# Substitutions in a minibinder against a PemK/MazF family toxin

A phenylalanine set between two prolines marked the binding site on the target, a PemK/MazF family toxin of a type II toxin-antitoxin system. Its loop shared the site with hydrophobic strand residues and several charged side chains.

Target sequence: MMKDGTTANQREIVLVPFPFSDLSTQKKRPALIISNNEFNKHSEDVICCMITSNPQVQESCVKITQKDLESGKLFYDSKIKPSRLFILNKRIIDKHLGFLSKEKSLLVQEEIKKLIFVD

Starting binder sequence: MRFLSLKEQEKAVRYLKRYKRNGGVSGFTEEEKRLLRRLAQQILFLEYDEMTPEERALFERILREAQ

The 67-residue binder paired a short strand with target Ile87 and laid three helices along the loop carrying target Phe18, Pro19 and Phe20. Each trial altered the current lead, the best design up to that point. All structures and outcomes were computed, and statements about binding describe predicted interface quality without experimental support.

## The paired strand and its surroundings

Trial 1 made F45H in the binder's second helix, where Phe45 had rested against target Arg84. With this substitution, the binder was predicted to grip the target more loosely than the starting design. Histidine still met Arg84 and added a hydrogen bond to the backbone of target Leu85. Its smaller, more polar ring may have been a poorer partner for the arginine.

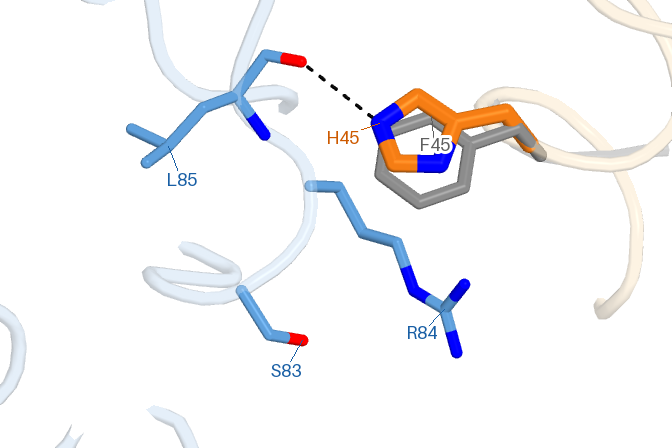
F45H beside target Arg84 and Leu85, with the old side chain in gray, the new one in orange and target residues in blue. Here and below, any dashes link polar atoms that lie close in one sampled model; a bond that most other predictions lack is treated as absent in the text.

Trial 2 combined F3K and F59M. On the binder's strand, Phe3 had nestled among target Val16, Phe18, Phe86, Leu88 and Ile92, while Phe59 in its third helix had touched target Phe20. The mutant was expected to bind less avidly than the starting design. Lysine hydrogen-bonded to the backbone of target Pro17 but lost Ile92, and methionine made no lasting contact. Either a charge in a hydrophobic pocket or the lost Phe20 contact could have been responsible.

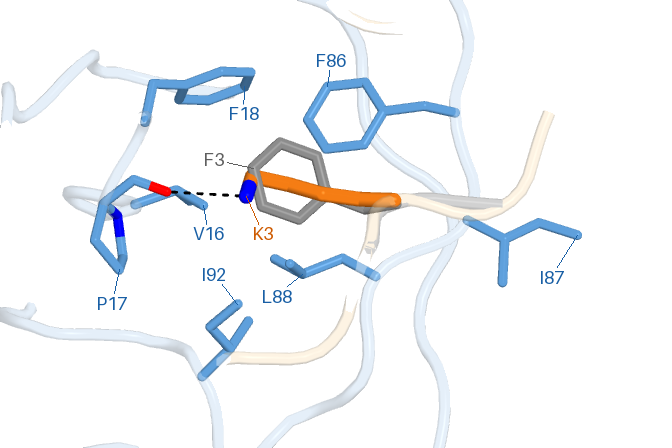
F3K among target Val16, Pro17, Phe18, Phe86, Leu88 and Ile92.

Trial 3 paired R2N with G27D. Binder Arg2, on the strand, had formed a salt bridge with target Asp45; Gly27, in a binder loop, had no persistent partner. In the prediction, the variant looked like a much worse binder than the starting design. Asparagine only grazed target Ile87, and aspartate found no steady contact, making the lost salt bridge the likelier cause.

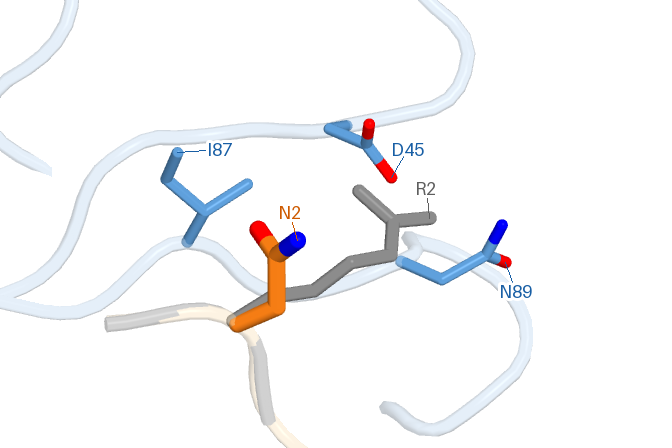
R2N near target Asp45, Ile87 and Asn89.

Trial 4 introduced F3W, at the binder's pocket-filling phenylalanine, and E47R, in its second helix, where Glu47 had touched target Phe18 and formed a salt bridge with Arg29. Once both were made, the predicted grip was far looser than that of the starting design. Tryptophan kept the pocket contacts, reached target Met50 and hydrogen-bonded to the Pro17 backbone. Arginine stayed on Phe18 but brought positive charge close to Arg29. Repulsion was a plausible cause, although crowding by tryptophan could not be excluded.

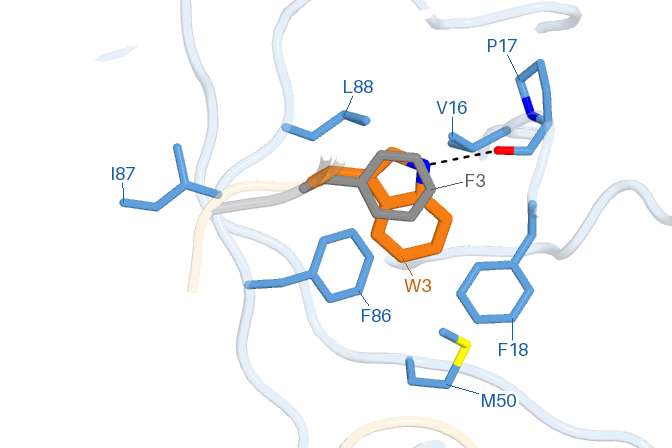
F3W among target Val16, Pro17, Phe18, Met50 and Phe86.

## The second helix and its neighbours

Trial 5 made E47V alone, replacing the same binder glutamate that had engaged target Phe18 and Arg29. The mutant was predicted to bind more avidly than the starting design and became the current lead. Valine lay against target Phe18, Phe20 and Arg29, and the backbones of binder Phe45 and Leu46 gained hydrogen bonds to target Arg84 and Lys81, respectively. A compact hydrophobic group apparently suited this aromatic patch well enough to outweigh the salt bridge.

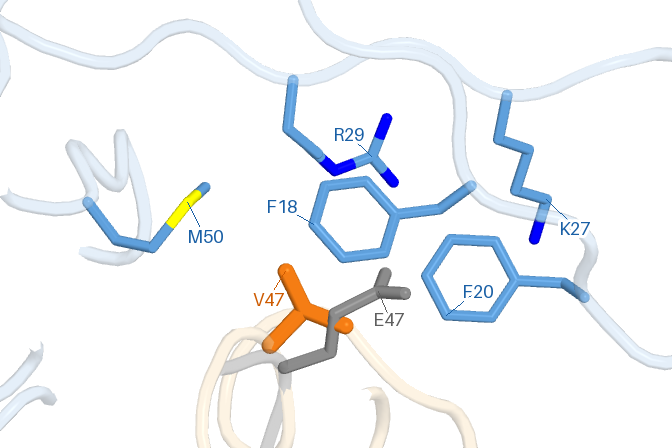
E47V beside target Phe18, Phe20 and Arg29.

Trial 6 added L6M and L46P. Binder Leu6, in the first helix, had contacted target Arg91 and Ile92; Leu46, in the second, had covered target Phe18, Met50, Arg84 and Phe86. As modelled, the variant looked like a far worse binder than the current lead. It could not be placed reliably on the target, so its contacts were unknown. Proline lacks a backbone amide hydrogen and may have disrupted the helix while also removing leucine's packing.

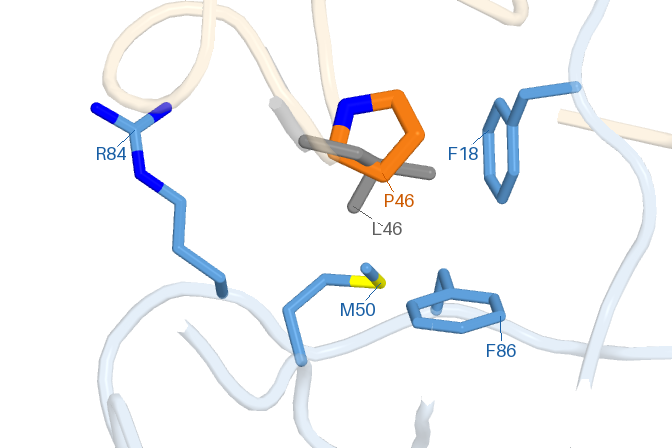
L46P with target Phe18, Met50, Arg84 and Phe86.

Trial 7 combined S5N and D49R. Ser5, in a binder loop, had brushed target Ile92. Asp49, in the second helix, had formed a salt bridge with target Lys81, hydrogen-bonded to Thr52 and Asn54, and touched Val57. With both substitutions, the binder was expected to hold the target far more loosely than the current lead. No dependable bound arrangement emerged. Reversing the charge beside Lys81 was a likely, though unisolated, cause.

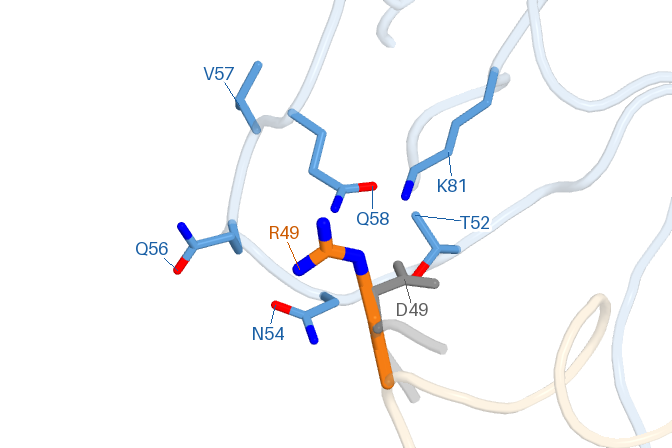
D49R with target Thr52, Asn54, Val57 and Lys81.

## The helices along the target's loops

Trial 8 placed L6D and V13I in the first helix, where binder Leu6 had met target Arg91 and Ile92, and binder Val13 had met target Pro19. The mutant was computed to bind less avidly than the current lead. Isoleucine preserved the Pro19 contact, whereas aspartate only skimmed target Pro17 and Ile92. Exchanging hydrophobic packing for a short, charged side chain probably contributed.

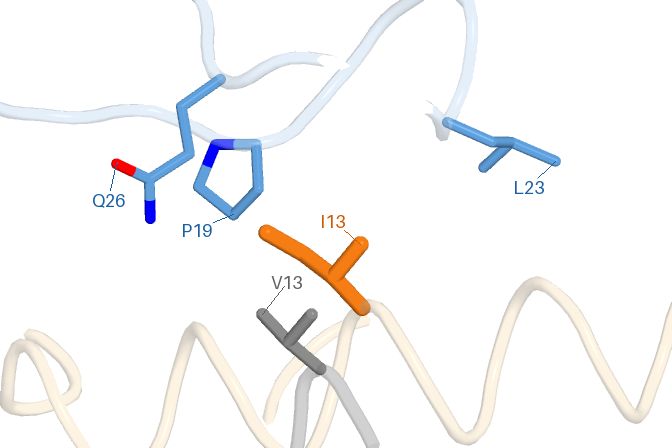
V13I near target Pro19, Leu23 and Gln26.

Trial 9 made L4A and L58F. Leu4, on the binder's strand, had lightly touched target Ile92, and Leu58, in its third helix, had leaned on target Ser21. The variant looked, by prediction, like a much poorer binder than the current lead. Alanine grazed target Asn89 and Ile92, and phenylalanine stayed on Ser21. Binder Val13 and Leu39 both left target Pro19, but the contacts at the substituted positions did not explain so large a decline.

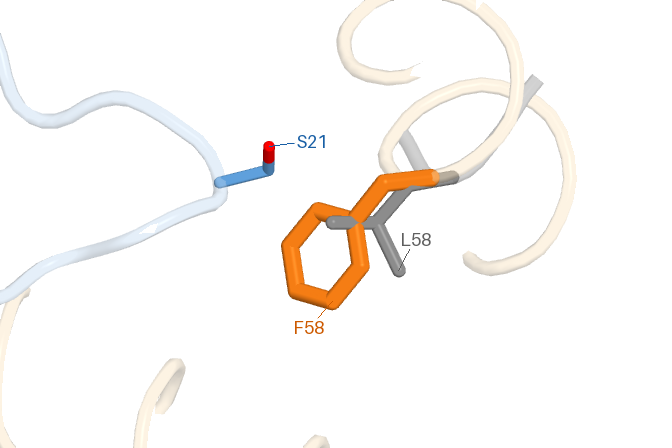
L58F beside target Ser21.

Trial 10 combined E50W and L58H. Binder Glu50, in the second helix, had formed a salt bridge with target Arg29 and hydrogen bonds with Thr52 and the Ser53 backbone; binder Leu58 had touched target Ser21. Once these were made, the modelled grip was far weaker than the current lead's. Tryptophan lay across target Arg29, Met50 and Thr52 and hydrogen-bonded to the Ile51 backbone, while histidine scarcely reached target Asp22. The new packing may not have compensated for glutamate's polar network, though the loss of Leu58 could also have mattered.

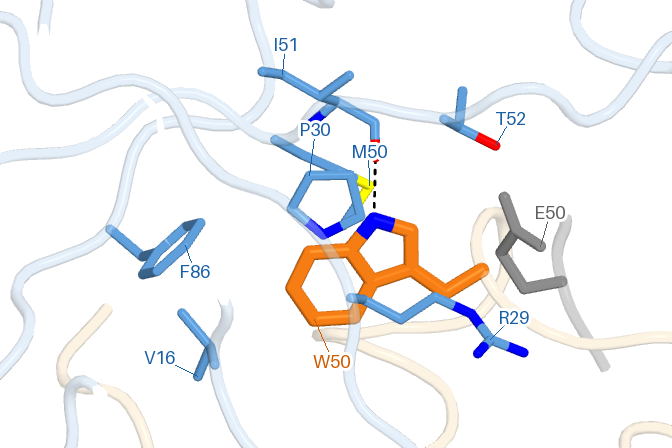
E50W among target Arg29, Met50, Ile51 and Thr52.

Trial 11 introduced Q9Y and V47F. Binder Gln9, in the first helix, had glancing contacts with target Pro17, Pro19 and Ile92, and binder Val47 had sat against target Phe18, Phe20 and Arg29. The mutant was expected to bind far less avidly than the current lead. Tyrosine firmed up glutamine's contacts, and phenylalanine exchanged Phe20 for target Met50. Binder Phe3 meanwhile lost target Phe18 and Phe86, suggesting that added bulk had disturbed the neighbouring pocket.

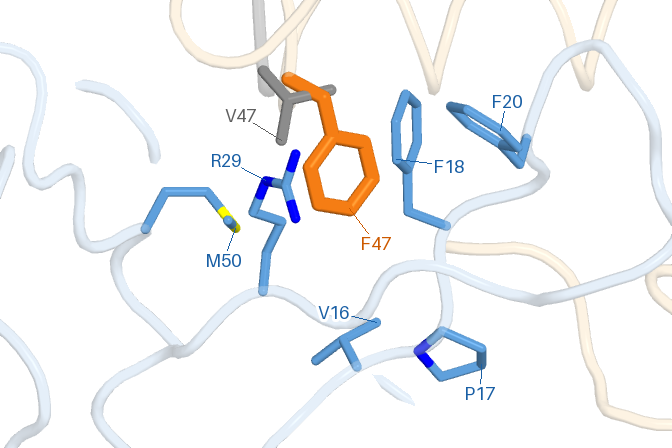
V47F among target Phe18, Phe20, Arg29 and Met50.

Trial 12 made F45I, where binder Phe45 had engaged target Arg84 through both ring and backbone. In the model, the variant looked like a worse binder than the current lead. Isoleucine retained the backbone hydrogen bond but not the packing, perhaps because a branched aliphatic group offered the arginine no flat face.

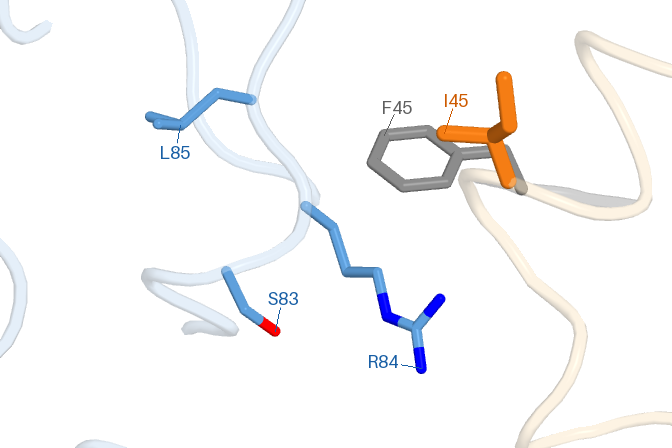
F45I beside target Ser83, Arg84 and Leu85.

Trial 13 paired L39F with F59L. Binder Leu39, in the second helix, had rested on target Pro19, while Phe59, in the third, by then only brushed target Pro19 and Ser21. With both substitutions, the binder was predicted to grip more tightly than the current lead, and both were carried forward. Phenylalanine kept the Pro19 contact, and leucine settled against target Phe20. Redistributing bulk between the helices may have improved the fit around this loop, but neither substitution was tested alone.

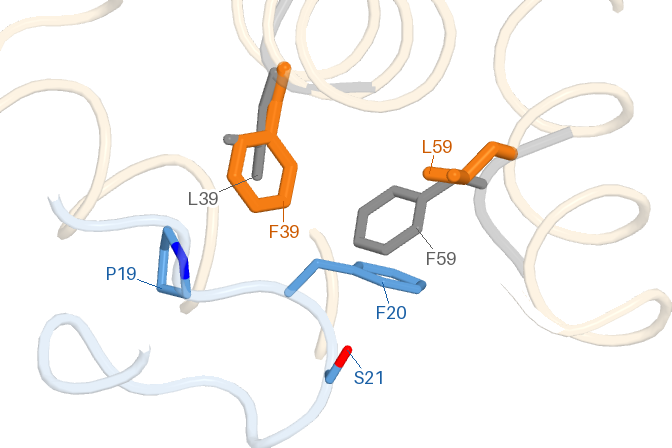
L39F and F59L around target Pro19, Phe20 and Ser21.

## The strand pocket and its charged flanks

Trial 14 combined F3Y and Q42M. Binder Phe3 had occupied the pocket of target Val16, Phe18, Phe86, Leu88 and Ile92, and Gln42, in the second helix, had grazed target Phe18. The mutant was expected to bind more avidly than the current lead and replaced it. Tyrosine kept the pocket contacts except Phe18 and hydrogen-bonded to the backbone of target Pro17; methionine had no stable contact. Lysine and tryptophan had made that bond too, so any benefit probably depended on pairing it with a ring of phenylalanine's size. A contribution from Q42M remained possible.

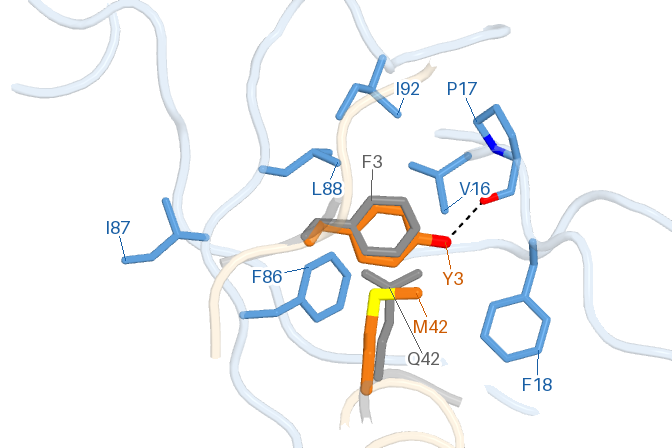
F3Y and Q42M with target Val16, Pro17, Phe18, Phe86, Leu88 and Ile92.

Trial 15 made F45L, replacing the binder ring that still lay against target Arg84. The variant looked, as computed, like a weaker binder than the current lead. Leucine kept only the backbone hydrogen bond, although binder Leu46 regained contact with Arg84. Together with histidine and isoleucine, it suggested a preference for a nonpolar aromatic face here, possibly for a cation–π interaction.

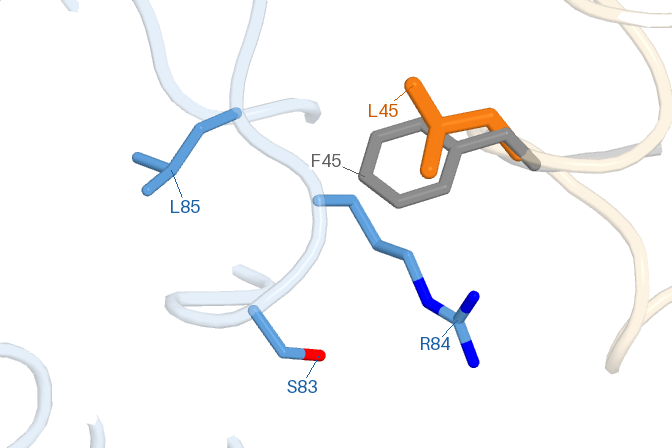
F45L beside target Ser83, Arg84 and Leu85.

Trial 16 made R2G on the binder's strand, where Arg2 had paired with target Asp45. Once it was made, the binder was predicted to grip far more loosely than the current lead. Glycine made only faint contact with target Ile87. As with asparagine, loss of the salt bridge was the likely reason, and glycine's flexibility may also have loosened the strand.

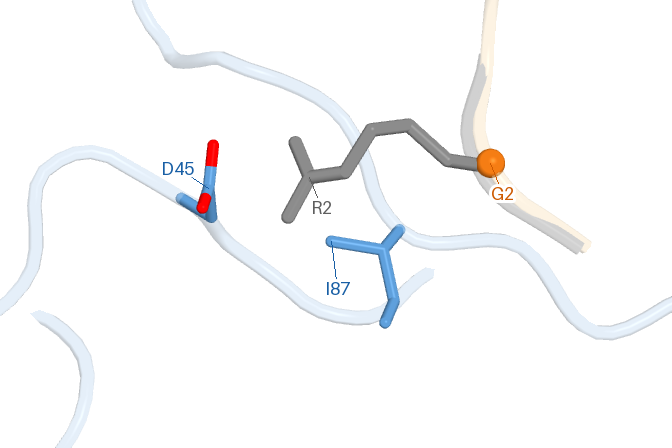
R2G near target Asp45 and Ile87.

## The whole interface

The best design came from trial 14 and carried F3Y, L39F, Q42M, E47V and F59L. It was predicted to bind far better than the starting design, with a confidently modelled interface.

Final binder sequence: MRYLSLKEQEKAVRYLKRYKRNGGVSGFTEEEKRLLRRFAQMILFLVYDEMTPEERALLERILREAQ

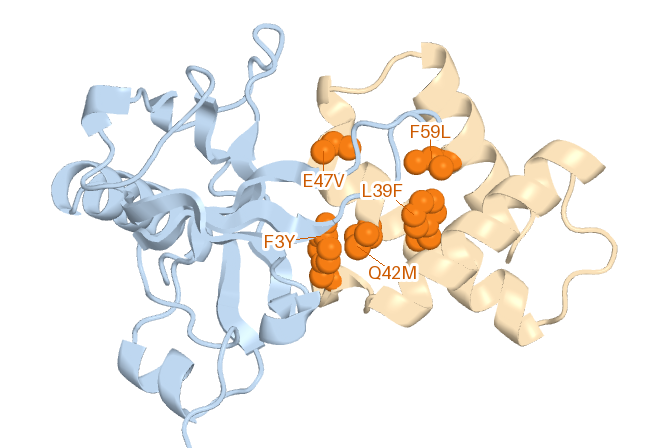
The final complex, with the target in pale blue, the binder in pale orange and side chains that differ from the start as orange spheres.

The predictions favoured a binder strand paired with target Ile87, with arginine at position 2 for target Asp45 and a medium-sized aromatic, tyrosine in the best design, at position 3 for the hydrophobic pocket. In the second helix they favoured phenylalanine at 45 against target Arg84 and a compact valine at 47 beside target Phe18. Less directly, paired substitutions supported leucine at binder positions 6, 46 and 58, acidic residues at 49 and 50 facing target Lys81 and Arg29, and binder Phe39 with Leu59 around target Phe20.

The predictions disfavoured removing binder Arg2 or replacing Phe45 with histidine or an aliphatic residue. With the caveat that each came with a second substitution, they also argued against charge at binder positions 3 and 6, arginine at 47 or 49, proline at 46, and bulky rings at 47 or 50.